User: The target is a GNAT family N-acetyltransferase from the Rhizobium/Agrobacterium group.

Target sequence: MPIIYRRMTRDEALQSADIIVQAYAKQPWHEEWSTQNAIFRIDELTTTPMCLAVAAFDKERPIGFAFGLPHTSVMGRGIHVAEIAIRPQHQRSGIGSRLLNRLEEEARIMGYVHVWLVSRSTGGVAEYYKSNDYQQSEKLCVYSKKLT

Starting minibinder: GERWSLEVMERGDRIFISLTLRLAPGADLKEARARIKEAGRRIRAAIEARGDVKLLVASLDYLKRRNEFTVFYVFRLLDRRRR

Backbone model:
């Protein structure tokens, strides 16, 4: 049975929030997401204008997804991969790379000229992106601040 | 003591419903789960009685760090007929 890669509807995305909960509970993230927060994250993404949502389906069941948001910069029209997650049972089977490739191709068709994301700087995930022609930033980092 | 809270939020064509039961230390989790599950069923039935919604998500979580159960529903409002 082939895995189908296609755009997902907003309803399908909202119904797939458990993928965030499951994927981020495991290595390397170890995050305890409530279903409510996962749904709020997806609702925020899919109500953003021009959100590009693609998913991998196994017999109509979503097993992974990726969300891209427009991000224009000095390099031109770009897309930010805001979330990409695969159910733990389907990880390490090439589904993540095929999801990313599908999102990149959809972005190219829409006229986007670059793609960026934030991920781990080392390990298998970093090696995957480097082997797929992503350049790791050496001069930028992520800053955060609690507002409570 | 235990504390219940109910939040209802409508955003565009979605209705979010969050029913939370925060437990006292040492509470019987099986008993508490059954109570919030039943309360959630009643809220869902009341919302579906409107006749203009579609259920998209139904979940029941236990968050250990907060010692709480949450029943969460997402409904989509169906298109209104136009004249």

All structures and outcomes here are computed predictions, not measurements.

Binder Arg14, on strand 2, touches the target's Leu14 and forms a salt bridge with its Asp43, close to its Arg10. Binder Val74, on strand 4, touches target Ile39. Does replacing arginine 14 with tyrosine and valine 74 with alanine reduce binding?

Reply: No, predicted binding increases, making this mutant the current lead. Tyr14 rests against target Arg10 and Leu14 and hydrogen-bonds to Asp11, while Ala74 loses contact. Relieving repulsion with Arg10 may help, though neither replacement is isolated.

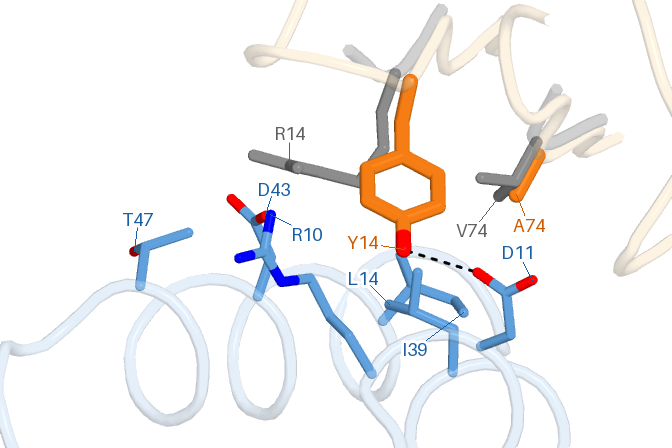
Arginine 14 to tyrosine and valine 74 to alanine near target Arg10, Asp11, Leu14 and Ile39, with old side chains gray, new ones orange and target residues blue. In every panel, a dashed line is a polar contact in that particular model; the text follows the consensus of the predictions, so the two can differ.

User: Ser18, on strand 2, hydrogen-bonds to target Gln36. Is serine 18 to tyrosine likely to gain or lose affinity?

Reply: Likely to lose it. The ring meets target Gln36 and Phe40, but the hydrogen bond disappears and binder Phe72 leaves Gln36, suggesting crowding.

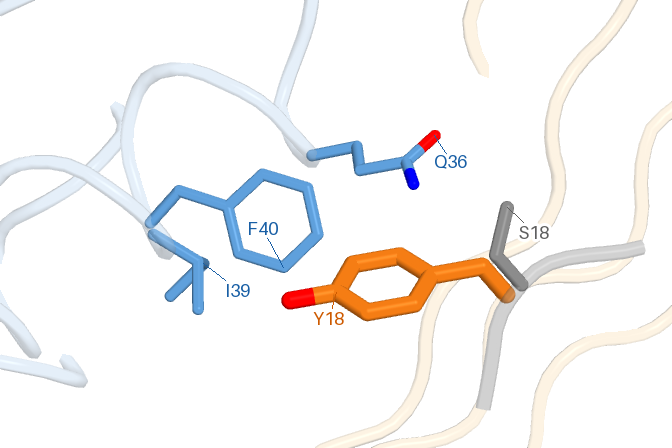
Serine 18 to tyrosine beside target Gln36, Ile39 and Phe40.

User: Phe16 on strand 2 touches target Ile39, Phe40 and Asp43; loop residue Arg65 makes a backbone hydrogen bond with target Glu32; Phe72 touches target Gln36, Ile39 and Phe40. Do phenylalanine 16 to tyrosine, arginine 65 to phenylalanine and phenylalanine 72 to glutamine together affect binding?

Reply: Yes, they are predicted to weaken it. Tyr16 hydrogen-bonds to target Arg10 and Asp43, but Phe65 only grazes Glu32, and neither Tyr16 nor Gln72 reaches Phe40. Either loss could matter.

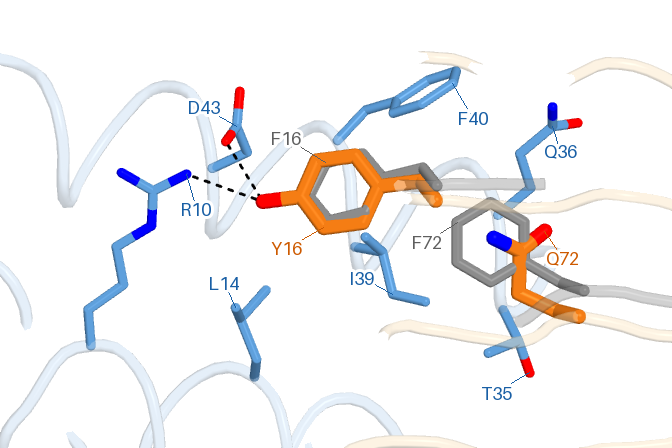
Phenylalanine 16 to tyrosine and phenylalanine 72 to glutamine around target Arg10, Ile39, Phe40 and Asp43.

User: Ser18 bonds to target Gln36, and loop residue Lys64 makes a backbone hydrogen bond with target Glu32. Do serine 18 to phenylalanine and lysine 64 to tryptophan reduce binding?

Reply: Yes, the prediction is weaker. Phe18 touches target Gln36, Ile39 and Phe40, but both hydrogen bonds vanish and contacts with Thr35 loosen. Bulk at 18 is again suspect, though Trp64 may contribute.

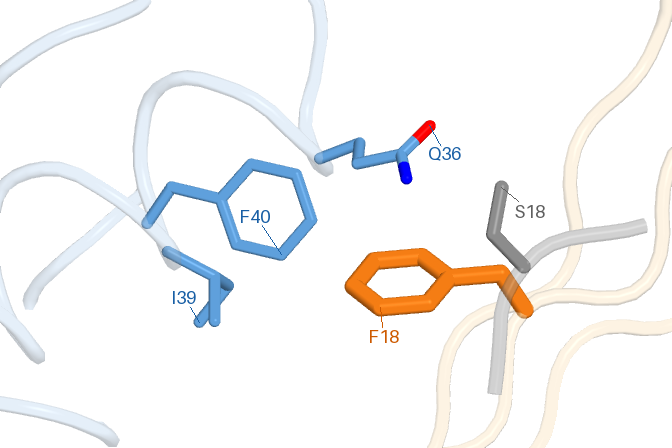
Serine 18 to phenylalanine beside target Gln36, Ile39 and Phe40.

User: Arg11, on strand 1, pairs with target Asp43; Leu63, on strand 3, touches target Glu32 and Ser34. Would arginine 11 to proline with leucine 63 to alanine gain or lose affinity?

Reply: A loss is expected. Pro11 touches Asp43 without a salt bridge, Ala63 loses contact, and the binder loop's backbone bonds to Glu32 disappear. Proline also suits strands poorly.

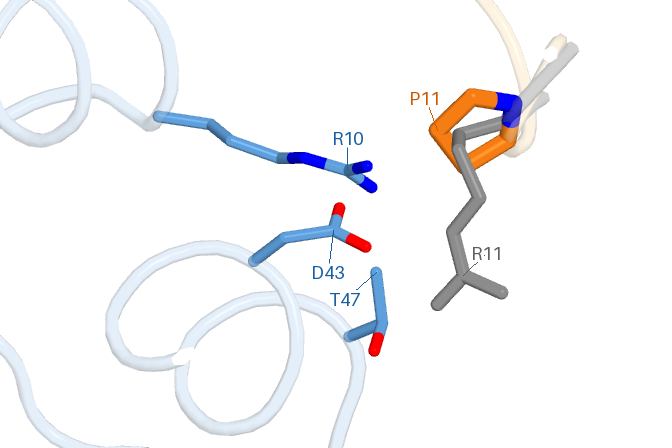
Arginine 11 to proline near target Arg10, Asp43 and Thr47.

User: Thr70, on strand 4, only brushes target Gln36. Does threonine 70 to methionine do anything to binding?

Reply: Yes, it strengthens predicted binding and joins the current lead. Met70 lies against target Ser34 and Gln36, its longer, flexible side chain probably filling space threonine cannot reach.

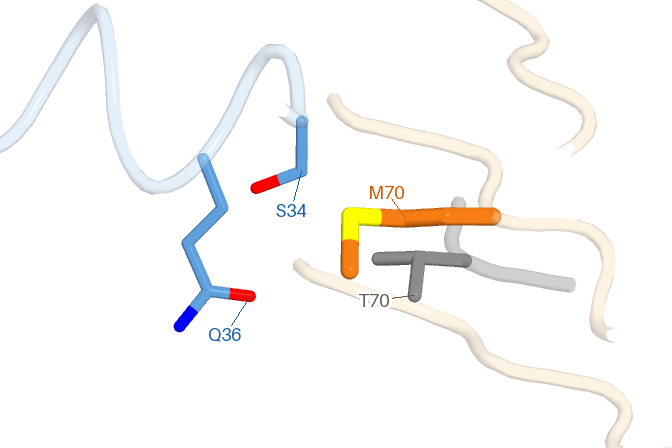
Threonine 70 to methionine beside target Ser34 and Gln36.

User: Phe72 now touches target Thr35, Gln36 and Ile39. Does phenylalanine 72 to valine reduce binding?

Reply: No, predicted binding holds, and the current lead stays. Val72 keeps Thr35 and Gln36, while binder Val57 picks up Ile39, perhaps compensating for the missing ring.

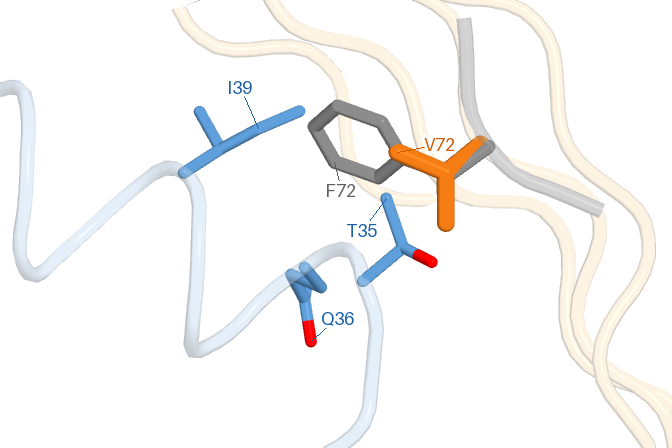
Phenylalanine 72 to valine near target Thr35, Gln36 and Ile39.

User: Tyr14 engages target Arg10, Asp11 and Leu14; Phe16 touches target Leu14, Ile39 and Asp43; Arg76, on strand 4, pairs with target Asp11. Are tyrosine 14 to isoleucine, phenylalanine 16 to methionine and arginine 76 to tyrosine together likely to gain or lose affinity?

Reply: Likely to lose it. Ile14 hardly reaches the target, Met16 touches only Phe40, and Tyr76 meets Asp11 without a salt bridge. Lost ring packing and lost polar bonds are both plausible causes.

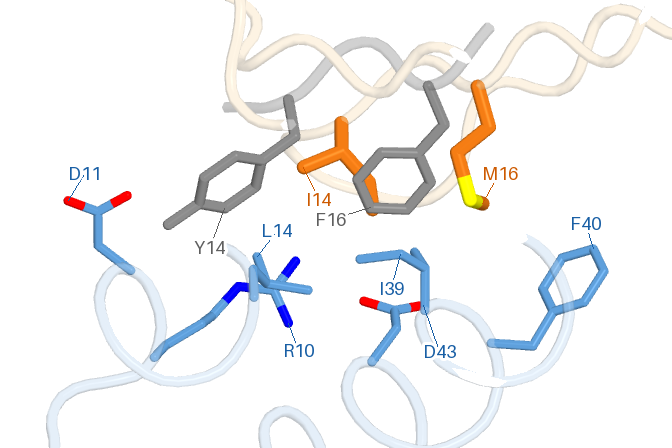
Tyrosine 14 to isoleucine and phenylalanine 16 to methionine near target Arg10, Asp11, Leu14 and Phe40.

User: Met9, on strand 1, touches target Phe40, Phe72 sits as before, and loop residue Arg81 has no steady contact. Do methionine 9 to arginine, phenylalanine 72 to valine and arginine 81 to serine affect binding?

Reply: Not really; the mutant is predicted to be neutral and is not kept. Arg9 still touches Phe40, perhaps through its long hydrocarbon stem. Val72 behaves as before, and Ser81 stays clear.

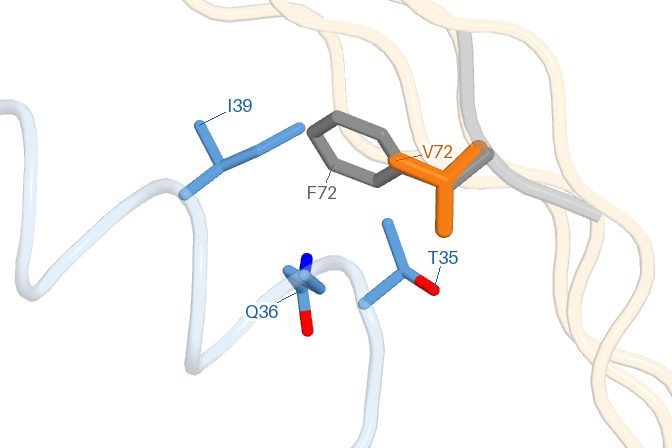
Phenylalanine 72 to valine beside target Thr35, Gln36 and Ile39.

User: Phe16 touches target Leu14, Ile39 and Asp43; Leu56, on strand 3, touches target Asp11 and Gln15. Do phenylalanine 16 to arginine and leucine 56 to aspartate reduce binding?

Reply: Yes, predicted binding falls sharply. Arg16 pairs with target Asp43 but approaches Arg10 and abandons Leu14; Asp56 keeps only Gln15. Each puts charge near like charge, at Arg10 and Asp11 respectively, which may outweigh the new salt bridge.

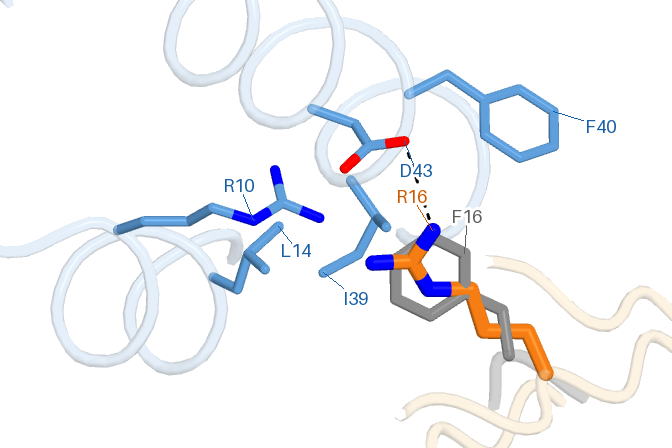
Phenylalanine 16 to arginine among target Arg10, Leu14, Ile39 and Asp43.

User: Glu7, on strand 1, hydrogen-bonds to target Gln36. Is glutamate 7 to asparagine likely to gain or lose affinity?

Reply: Likely neither, so Glu7 stays. The shorter Asn7 loses contact, suggesting that this bond contributes little.

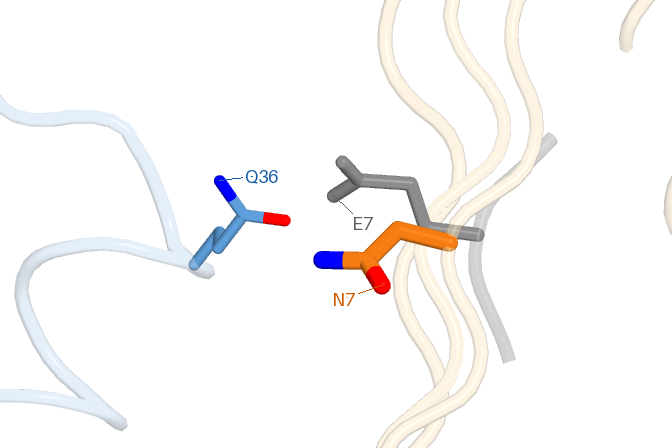
Glutamate 7 to asparagine near target Gln36.

User: Ser18 bonds to target Gln36, Tyr62 on strand 3 has no steady contact, and Phe72 touches target Thr35, Gln36 and Ile39. Do serine 18 to alanine, tyrosine 62 to phenylalanine and phenylalanine 72 to valine affect binding?

Reply: Yes, predicted binding strengthens, and all three enter the current lead. Ala18 and Val72 both nestle against target Gln36, while Phe62 skims Glu32. Val72 alone is neutral, so the gain presumably involves the others; smaller neighbors may seat Gln36 better.

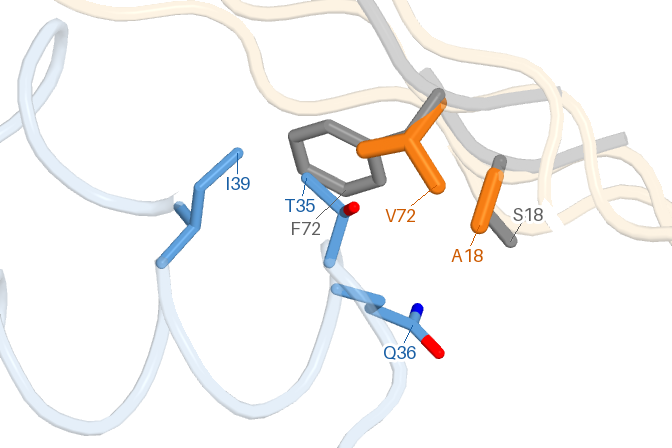
Serine 18 to alanine and phenylalanine 72 to valine around target Thr35, Gln36 and Ile39.

User: Phe16 now touches target Leu14, Ile39, Phe40 and Asp43. Asp61, on strand 3, hydrogen-bonds to target Thr35's backbone and side chain. Do phenylalanine 16 to valine and aspartate 61 to glutamate reduce binding?

Reply: Yes, a reduction is predicted. Glu61 preserves both bonds and adds target Ser34, whereas Val16 retains only Ile39, making the missing ring the likelier cause.

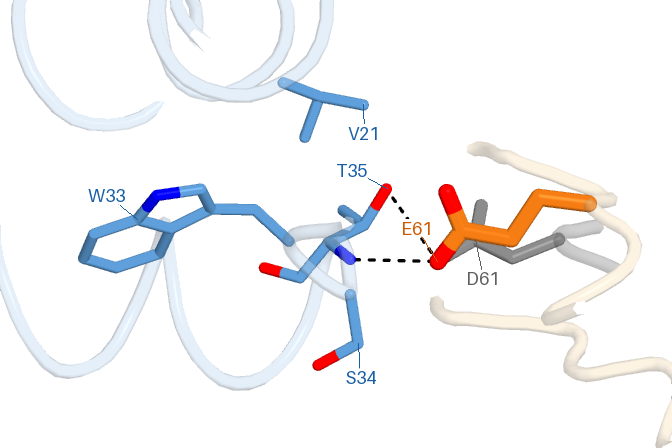
Aspartate 61 to glutamate beside target Trp33, Ser34 and Thr35.

User: Leu63 touches target Glu32 and Ser34. Is leucine 63 to asparagine likely to gain or lose affinity?

Reply: Likely to lose it. Asn63 makes only glancing contact, and binder Lys64 and Arg65 lose their backbone bonds to Glu32, although Arg65 gains a salt bridge there. Leucine's nonpolar bulk seems to hold this loop in place.

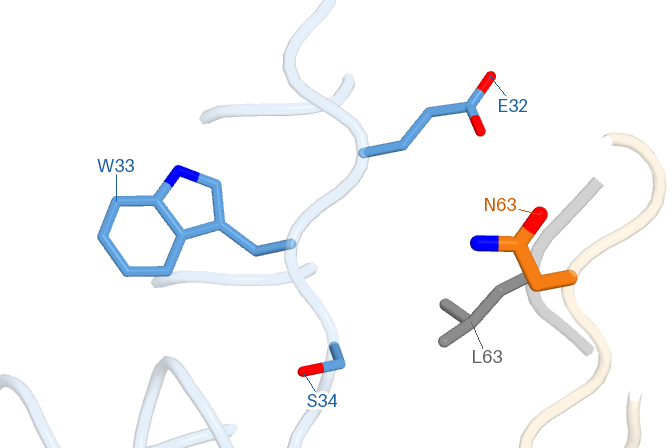
Leucine 63 to asparagine near target Glu32, Trp33 and Ser34.

User: Leu63 sits as before, and Val72 touches target Thr35 and Gln36. Does leucine 63 to asparagine with valine 72 to phenylalanine affect binding?

Reply: Yes, it greatly weakens predicted binding. The loop bonds break again; Phe72 reaches target Ile39, but binder Ala18 leaves Gln36. The drop exceeds that for Asn63 alone, suggesting the ring is a liability in this setting.

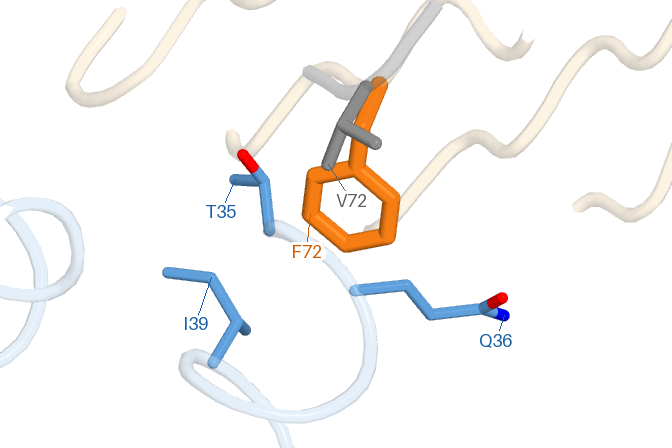
Valine 72 to phenylalanine near target Thr35, Gln36 and Ile39.

User: Phe16 lies across target Leu14, Ile39, Phe40 and Asp43. Does phenylalanine 16 to tyrosine alone reduce binding?

Reply: No, predicted binding holds, and Phe16 stays. Tyr16 keeps those contacts and hydrogen-bonds to target Arg10 and Asp43, perhaps only repaying the cost of stripping water from its hydroxyl.

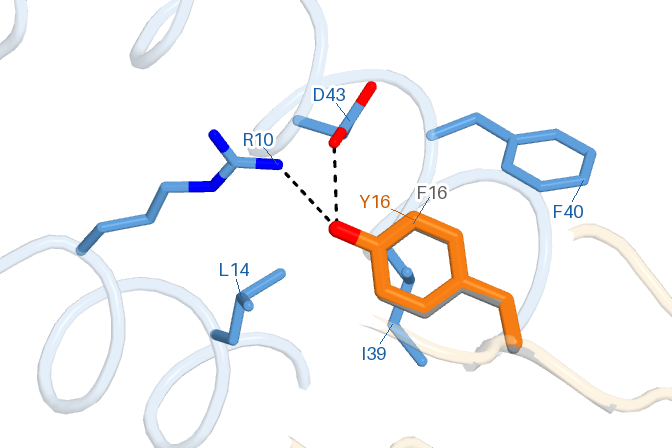
Phenylalanine 16 to tyrosine among target Arg10, Leu14, Ile39, Phe40 and Asp43.

User: Tyr14 touches target Arg10 and Leu14 and bonds to Asp11; Ser59, on strand 3, bonds to target Thr35. Would tyrosine 14 to histidine with serine 59 to asparagine gain or lose affinity?

Reply: It would likely lose affinity. Both keep their contacts, and His14 adds a hydrogen bond to Arg10, so the contacts do not explain the loss.

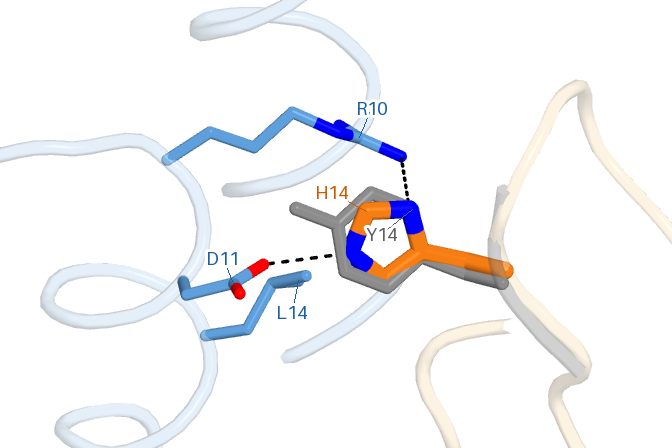
Tyrosine 14 to histidine beside target Arg10, Asp11 and Leu14.

User: Which design is best overall, and what does this target want?

Reply: The best carries Tyr14, Ala18, Phe62, Met70, Val72 and Ala74, with a confidently modelled interface and far stronger predicted binding than the start.

Final sequence: GERWSLEVMERGDYIFIALTLRLAPGADLKEARARIKEAGRRIRAAIEARGDVKLLVASLDFLKRRNEFMVVYAFRLLDRRRR

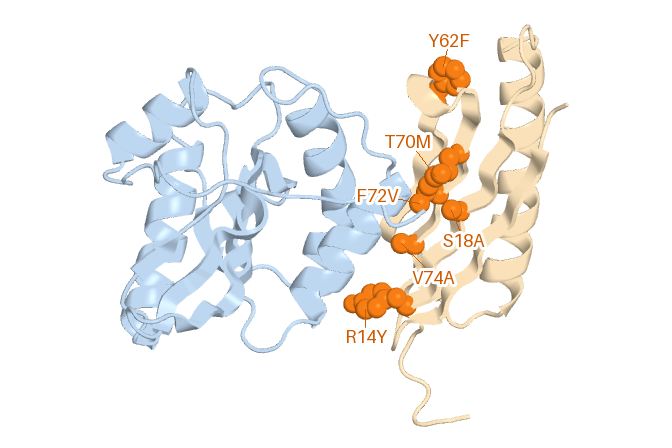
The final complex, with target pale blue, binder pale orange and side chains that differ from the start as orange spheres.

The predictions favor aromatic residues on the binder's second strand: tyrosine at 14, facing target Arg10, Asp11 and Leu14, and phenylalanine or tyrosine at 16, covering target Leu14, Ile39 and Phe40. Around target Gln36, they favor small residues at 18 and 72 together. Near target Glu32 and Ser34, they favor leucine at 63 and methionine at 70.

The best design also retains Arg11 and Arg76 against target Asp43 and Asp11, and Ser59 and Asp61 against target Thr35, though none is tested alone. The predictions argue against rings at 18 and asparagine at 63 and, less directly, against losing the ring at 16 or placing like charges beside target Arg10 or Asp11.